The target is the REDY-like protein HapK from Actinomycetota.

Target sequence: MAKYVALTVRKLKPGSYDDWRKAWEGDRSDFPEGAHAYVCRNMKDPDEIVAFGMVEMDDISQMGSDEMRQAQEERTQAMAPYVESVGTDAVYEVIDEVRA

Starting antibody Fv, numbered sequentially along each chain: VH: EVQLLESGGGLVQPGGSLRLSCAASGFTFSDYSMSWVRQAPGKGLEWVSSIRRSEGRIYYADSVKGRFTISRDNSKNTLYLQMNSLRAEDTAVYYCARSGSKGPGYGGGLAVWGQGTTVTVSS VL: QAVLTQPASLSASPGASASLTCTLRSGINVGLLIIYWYQQKPGSPPQYLLRYYSDSSKQQGSGVPSRFSGSKDASANAGILLISGLQSEDEADYYCMIYYDFSRVFGGGTKLTVL

The predicted pose of the binder on its target:
């Protein structure tokens, strides 16, 4: 199994974090068991949010199913009222881990 | 065959109550988000309420918040709408609708519709 | 301003094309939204026609003829339903719908007359 990091940088409309956060989460019952994500605010720009999480899978192309694509579009649509712009939106392969 | 069949409509006085039911068949009911949509005579469509696959995520139009309660019983394949404190402006045909997708999204559009049940609120 | 605006009526001849618009309120970007289209004939429930997000992400409803298609006009901030090769059976009310602010929002509908 390979590890991947899904990461999205968004600039929110001012004052929109709480509504964006609800739209971003959606329905908690849809989360896979053991899901873990970080939602981070830029210390120098409180409207810039970085969300990322780790997934393990045998074949990343499984993320390309029609059902998964529809779900991603529906989440984008739900967040749209609260988002000014989207920066990086990508899936990264974990190629190394460094521990202290 | 995928089917949705609404029932429970009728004539009721202002301030009264009704409970609508929607019997589902031909698909795995527990996999889908469900919605109620109404249409007043000669008017357009108005979304009323939606419920995700579990009762943990429920949404209402502002016009019905506090008066209407959506619920579902997955063991009976049935969607419900409890309507209290009914007003004349609640007069409409009420449609049950199923989402187009069952993935982790917001349930897609309203892909399958029932025949509707008529609610008339009149003195 | 309503979230979605549709013209109340539209007329077109058999065999022609009709272009039905669904215009979003200023401040809502059509490019970020999935536009859903429904057909309703008198005395019948609405029926799902199609959804459109982009040319690479769209879906035709079950049994819906390919002469129904969706698009967007970014400069007009609008979703578009195109019906080509109009037939008398296409005479109906047409609604657009979006998911917006935790709600499903319908346009006011367009009555299409085929004459």
């Amino acid at each position: 199994m390979a590890k991947y990091v899904a990461l999205t940088v968004r600039k929110l409309k001012p004052g929109s974090y709480d509504d964006w956060r609800k739209a971003w989460e959606g329905d908690r019952s849809d989360f896979p068991e053991g899901a873990h994500a970080y939602v981070c605010r830029n210390m120098k720009d409180p409207d810039e949010i970085v969300a990322f999480g780790m997934v393990e899978m045998d074949d990343i192309s499984q993320m390309g199913s029609d059902e998964m694509r529809q779900a991603q579009e529906e989440r984008t649509q739900a967040m749209a009222p609260y988002v000014e712009s989207v920066g990086t939106d990508a899936v990264y392969e974990v190629i190394d881990e460094v521990r202290a | 065959e995928v089917q949705l069949l609404e029932s429970g409509g009728g004539l009721v006085q202002p301030g009264g109550s009704l409970r609508l039911s929607c019997a589902a068949s031909g698909f795995t009911f527990s996999d889908y988000s469900m919605s109620w949509v109404r249409q007043a005579p000669g008017k357009g469509l108005e979304w009323v309420s939606s419920i995700r696959r579990s009762e943990g995520r429920i949404y209402y139009a502002d016009s019905v918040k506090g008066r209407f309660t959506i619920s579902r019983d997955n063991s009976k394949n049935t969607l419900y709408l409890q309507m209290n404190s009914l007003r004349a402006e609640d007069t409409a045909v009420y449609y049950c609708a199923r989402s187009g997708s069952k993935g982790p999204g917001y349930g897609g559009g309203l892909a399958v519709w029932g025949q509707g049940t008529t609610v008339t609120v009149s003195s | 301003q309503a979230v979605l605006t549709q013209p109340a009526s539209l007329s077109a001849s058999p065999g022609a094309s009709a272009s039905l618009t669904c215009t979003l309120r200023s401040g809502i970007n059509v490019g970020l939204l999935i536009i859903y289209w429904y057909q309703q004939k008198p005395g019948s429930p609405p029926q799902y026609l199609l959804r459109y997000y982009s040319d690479s992400s769209k879906q035709q409803g079950s049994g819906v003829p390919s002469r129904f298609s969706g698009s967007k006009d970014a400069s007009a901030n609008a979703g578009i339903l195109l019906i080509s090769g109009l037939q008398s059976e296409d005479e109906a009310d047409y609604y657009c719908m979006i998911y917006y602010d935790f709600s499903r929002v319908f346009g006011g509908g367009t009555k299409l007359t085929v004459l």

All structures and outcomes described here are predictions from a structural model, and none has been measured.

The first mutant combines H:P104A and H:G105Y in CDR-H3 with L:L32I in CDR-L1 and L:S57M in CDR-L2 (H: and L: mark the binder's heavy and light chains, and target residues have no prefix). Against the parent, meaning the best design so far, these replacements are predicted to give a poorer binder. In the parent, H:P104 rests against D30 and A71, H:G105 grazes the same patch, L:L32 contacts A80, and L:S57 hydrogen-bonds to E73. The mutant cannot be placed reliably on the target. Crowding by the new tyrosine and loss of the serine hydroxyl are plausible causes, but the effects cannot be separated.

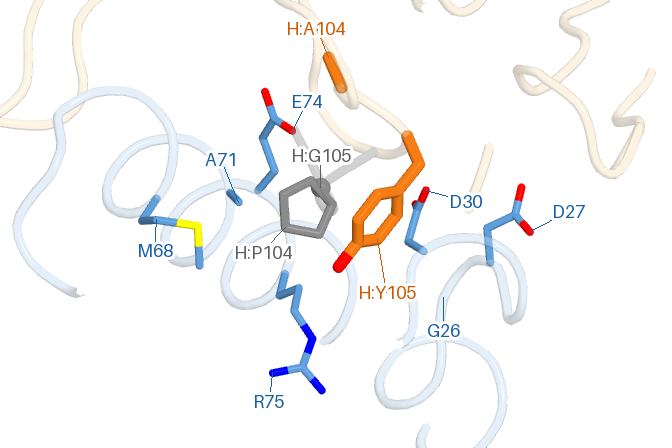
H:G105Y and H:P104A are laid onto the parent's pose near D30, A71 and E74, with old side chains in gray, new ones in orange and target residues in blue. Throughout, dashed lines are the polar contacts of just the one model drawn; the discussion ignores those that don't recur across predictions.

The L:R51E mutant is expected to engage the target less strongly than the parent does. This framework arginine lies against Q70 and forms a salt bridge with E73, whereas the glutamate version has no dependable binding mode. Reversing the charge probably turns attraction to E73 into repulsion.

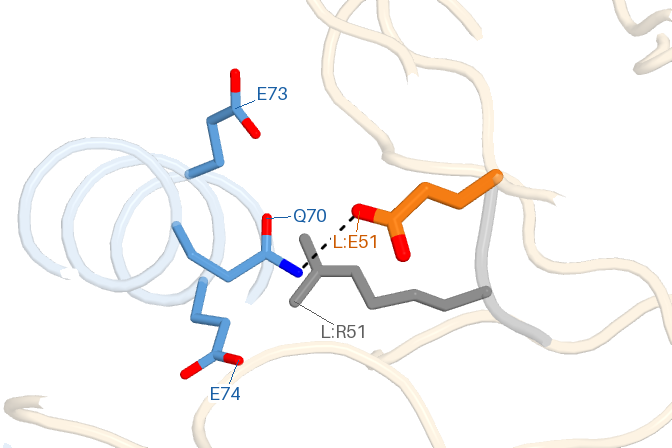
L:R51E is shown with Q70, E73 and E74.

In terms of predicted binding, H:P104S leaves the design roughly on par with the parent. The proline's packing against D30 and A71 gives way to glancing contact with D30 and E74. H:R52 and H:Y106 gain hydrogen bonds to the G26 backbone, while H:R52 loses its salt bridge to D30, and the backbones of H:Y106 and H:G107 lose their bonds to E74. These shifts appear to offset one another, and the proline is retained.

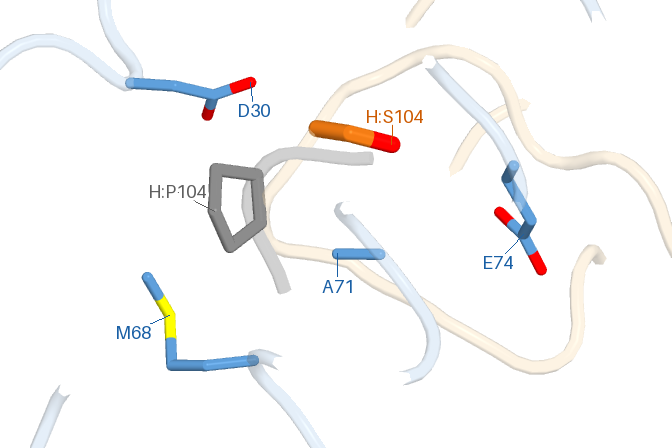
H:P104S is shown with D30, M68, A71 and E74.

Relative to the parent, L:D101S in CDR-L3 is predicted to yield a weaker binder. The aspartate hydrogen-bonds to Y82, and with serine the arrangement of the complex becomes uncertain. Being shorter and uncharged, serine is probably a poor substitute for a carboxylate as the partner of this tyrosine.

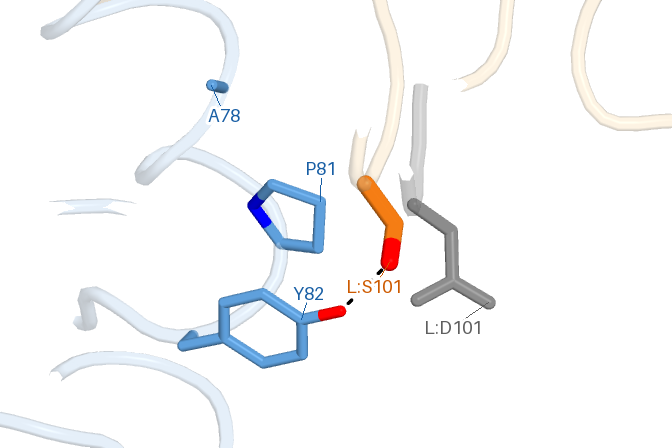
L:D101S is shown with A78, P81 and Y82.

The L:Y53F mutant is modelled as engaging the target less strongly than the parent. The CDR-L2 tyrosine lies against E73, and although phenylalanine keeps the ring, no reliable complex emerges. Since only the hydroxyl is removed, a polar group may be useful beside the acidic E73, though the parent's packing contact alone does not explain the loss.

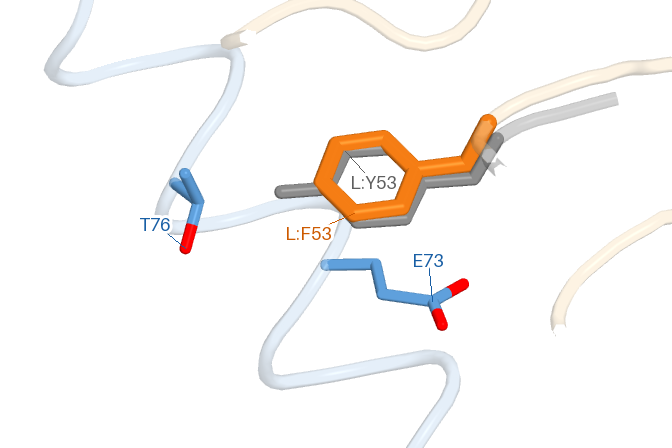
L:Y53F is shown with E73 and T76.

Together, H:R52H, H:Y106R, L:L33S and L:I34L make the design inferior to the parent in predicted binding. In the parent, H:R52 of CDR-H2 forms salt bridges with D27 and D30, and H:Y106 nestles among G26, E74, R75 and A78. In CDR-L1, L:L33 contacts Q77, and L:I34 spans E73, E74 and Q77. The mutant's placement is too uncertain to assign contacts. It probably sacrifices both charge pairing and packing, but no single replacement can be blamed.

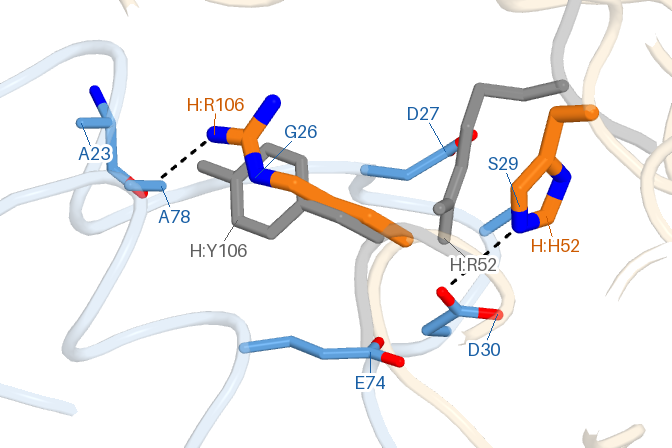
H:Y106R and H:R52H are shown with A23, G26, D27, D30, E74 and A78.

Against the parent, H:Y106F alone is predicted to give a poorer binder. Besides its packing, the tyrosine hydrogen-bonds to the backbone of A23. Phenylalanine lacks the hydroxyl needed for that bond, and the mutant finds no well-defined position on the target. This suggests that the hydroxyl anchors the ring between the helix carrying A23 and the one carrying E74.

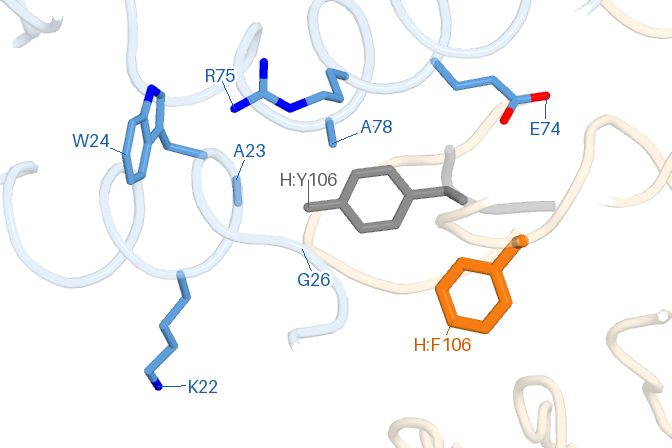
H:Y106F is laid onto the parent's pose among A23, G26, E74, R75 and A78.

The H:G108F mutant is expected to engage the target more strongly than the parent does. This CDR-H3 position keeps its backbone hydrogen bond to E74, and the new ring settles against E74 and Q77. L:Y99 gains a backbone hydrogen bond to Q77 and L:F102 reaches D19, while L:I34 and L:Y99 give up packing against Q77, as does L:L32 against A80. The ring likely fills space that glycine leaves open, covering the aliphatic stems of the polar side chains. This mutant becomes the parent.

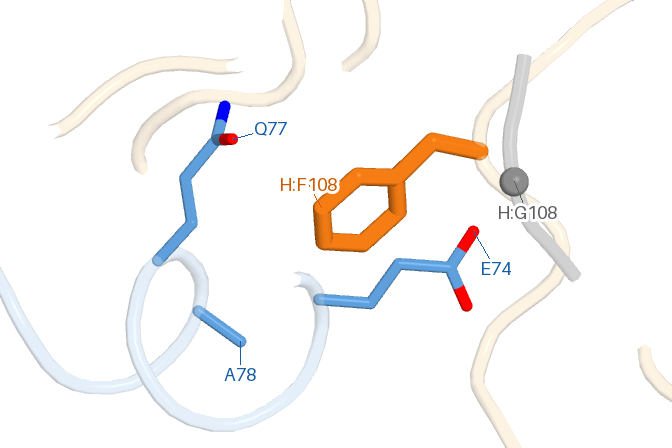
H:G108F is shown with E74, Q77 and A78.

In computed binding, the combination of H:R52Y, H:R57Y, L:Y99V and L:Y100L is inferior to the new parent. The CDR-H2 tyrosines forfeit the arginines' salt bridges to E25, D27 and D30, although H:Y57 keeps a hydrogen bond to the G26 backbone and lies against G26 and D27. In CDR-L3, L:V99 no longer packs against A78, and L:L100 loses P81. Nearby L:F102 gains A78 but leaves D19, K22 and Y82. Lost charge pairing, reduced aromatic packing or both could be responsible.

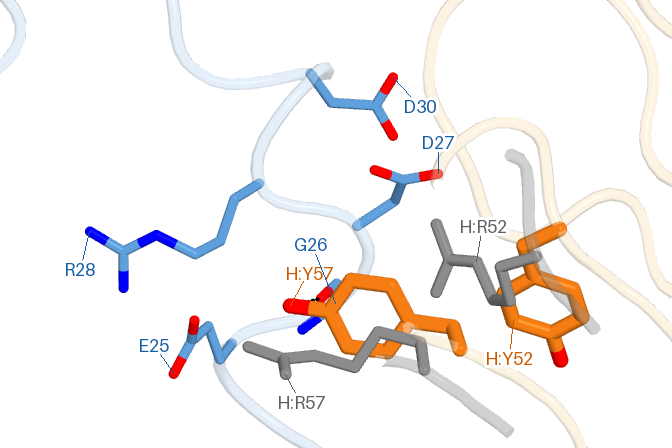
H:R57Y and H:R52Y are shown with E25, G26, D27, R28 and D30.

Compared with the parent, H:G105V is predicted to produce a weaker binder. The glycine backbone hydrogen-bonds to D30 in this parent, and valine exchanges that bond for packing against A71. H:R52 also loses its salt bridge to D30. New contacts from H:Y106 to the G26 backbone and from H:F108 to A78 apparently do not compensate. A β-branched residue may disfavor the loop shape that supports the polar contacts with D30.

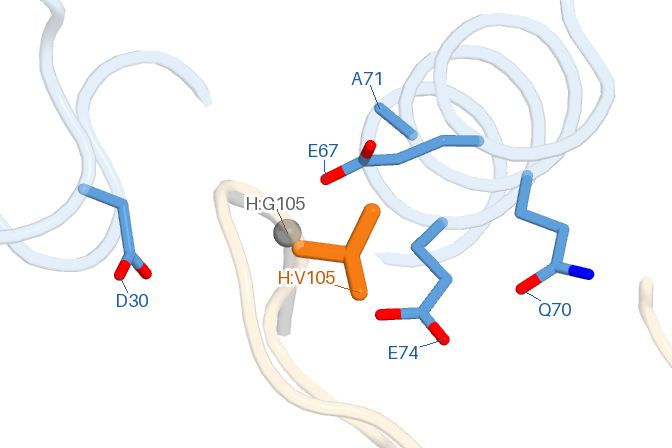
H:G105V is shown with D30, E67, Q70, A71 and E74.

The L:L32N mutant is modelled as engaging the target about as strongly as the parent. Leucine here only brushes Q77, and asparagine does the same. With so little contact, the switch from a hydrophobic to a polar side chain seems to matter little, and the leucine is kept.

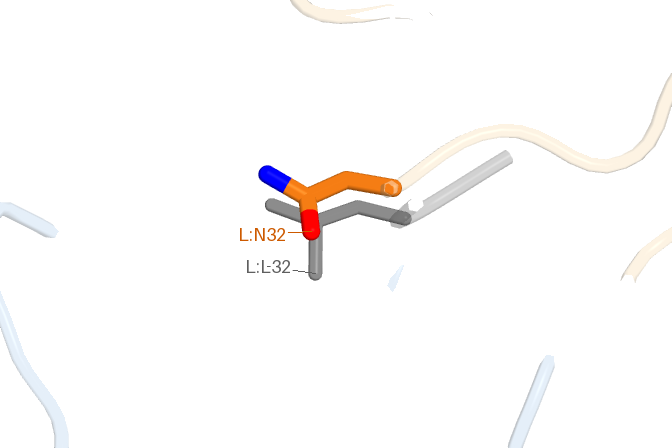
L:L32N is shown with no target residue close enough to be drawn.

For target binding, H:G103Y is expected to make the design inferior to the parent. The glycine makes only marginal contact with D30, yet the tyrosine mutant has no trustworthy placement. Lost contacts do not account for this. The large ring may not fit, or CDR-H3 may need a backbone conformation that glycine adopts more easily.

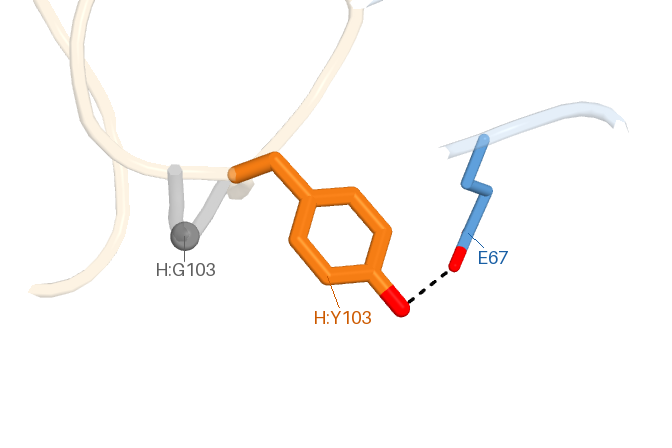
H:G103Y is shown with E67.

Against the parent, H:R52L, L:I34Y, L:S57E and L:I98L together are predicted to give a better binder. H:L52 still lies against D27 but gives up the arginine's salt bridges, while H:R53 gains a salt bridge to D27 and H:S54 a backbone hydrogen bond to it. L:E57 trades the serine's hydrogen bond to E73 for a salt bridge with R69, at the cost of sitting near the like charge of E73. L:Y34 preserves the packing against E73 and E74 and the backbone bond to Q77. L:L98 makes no persistent contact, and L:R51 loses its packing against Q70. The new charge pairs may explain the gain, but no replacement is tested alone. All four are carried forward.

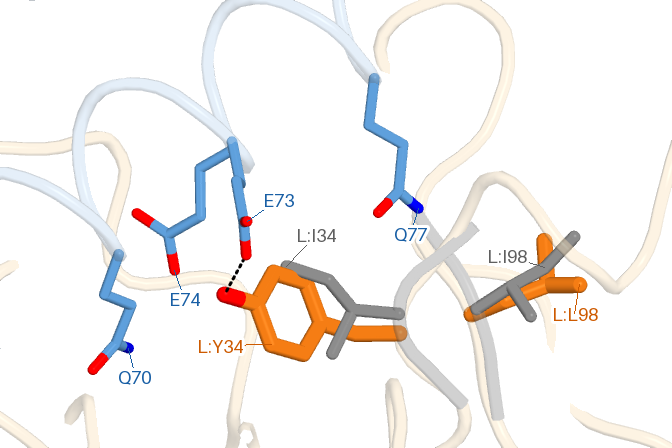
L:I34Y and L:I98L are shown with Q70, E73, E74 and Q77.

The H:L52V mutant is expected to engage the target less strongly than this parent does. Both side chains rest against D27, so the contacts do not explain the difference. Valine is shorter and branches closer to the backbone, and it may fit the target loop less snugly.

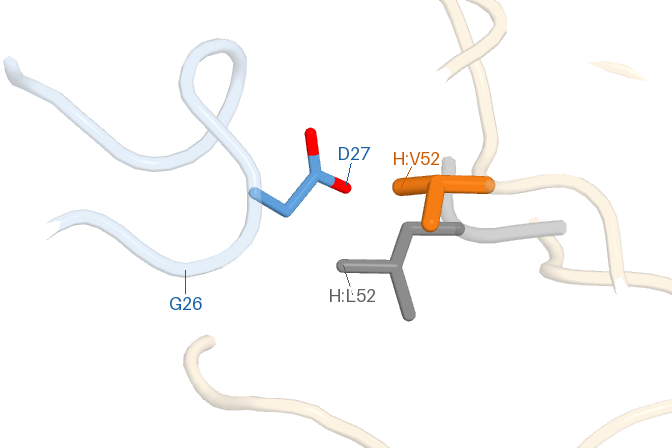
H:L52V is shown with G26 and D27.

In terms of predicted binding, L:Y100W makes the design superior to the parent. Tyrosine lies against P81 alone, whereas tryptophan covers both A80 and P81, and the adjacent L:D101 gains packing against Y82. A broad aromatic face probably suits this nonpolar patch of helix, consistent with the contact lost when leucine occupies the position. The replacement is kept.

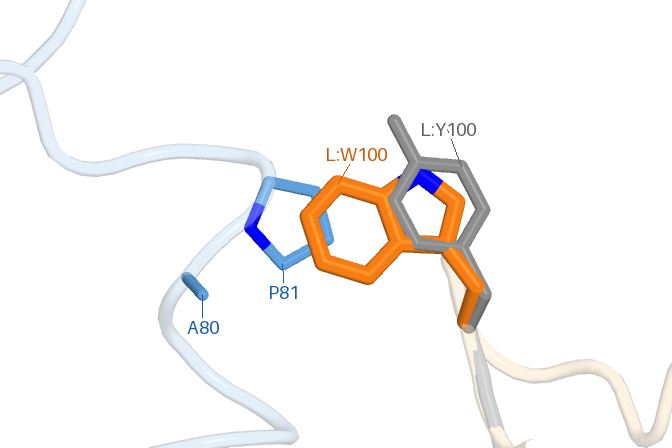
L:Y100W is shown with A80 and P81.

The best design overall carries H:R52L, H:G108F, L:I34Y, L:S57E, L:I98L and L:Y100W. It is predicted to bind far better than the starting design, and its interface is modelled with confidence.

Final sequence: VH: EVQLLESGGGLVQPGGSLRLSCAASGFTFSDYSMSWVRQAPGKGLEWVSSILRSEGRIYYADSVKGRFTISRDNSKNTLYLQMNSLRAEDTAVYYCARSGSKGPGYGFGLAVWGQGTTVTVSS VL: QAVLTQPASLSASPGASASLTCTLRSGINVGLLYIYWYQQKPGSPPQYLLRYYSDSEKQQGSGVPSRFSGSKDASANAGILLISGLQSEDEADYYCMLYWDFSRVFGGGTKLTVL

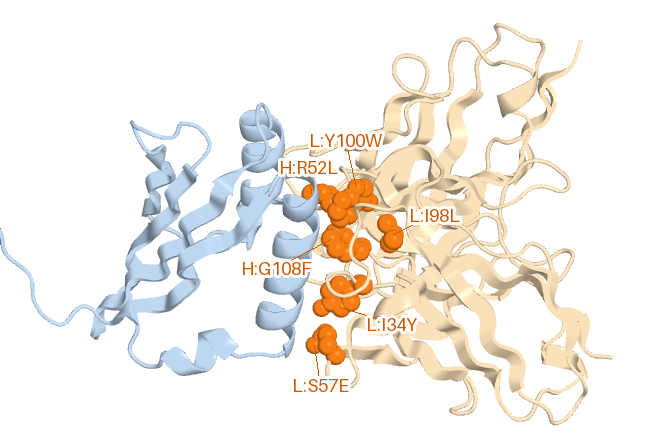
The final complex is shown with the target in pale blue, the binder in pale orange and the side chains that differ from the start as orange spheres.

The predictions favor a binder that meets the acidic stretch from E25 to D30 with positive charge and hydrogen bonds. H:R53 pairs with D27 and D30, H:R57 pairs with E25, and H:S54 bonds to D27. Beside them, H:52 need not be charged, and leucine is preferred to valine.

Along the helical surface from R69 to Y82, they favor aromatic packing held in place by polar contacts. H:Y106 reaches across to the A23 backbone, H:F108 covers E74 and Q77, L:W100 covers A80 and P81, and L:F102 spans Y82 and the helix bearing D19, K22 and A23. Backbone hydrogen bonds tie CDR-H3 to E74, and L:Y34 and L:Y99 to Q77. The favored polar partners are L:R51 for Q70, L:Y53 for E73 and L:D101 for Y82, all hydrogen-bonded in the final model. L:E57 pairs with R69, although its individual value is untested.

The predictions argue against removing the hydroxyl of H:Y106 or L:Y53, reversing the charge of L:R51, shortening L:D101 to serine, or adding bulk at H:G103 or H:G105. Serine at H:104 and asparagine at L:32 appear tolerated but bring no expected gain.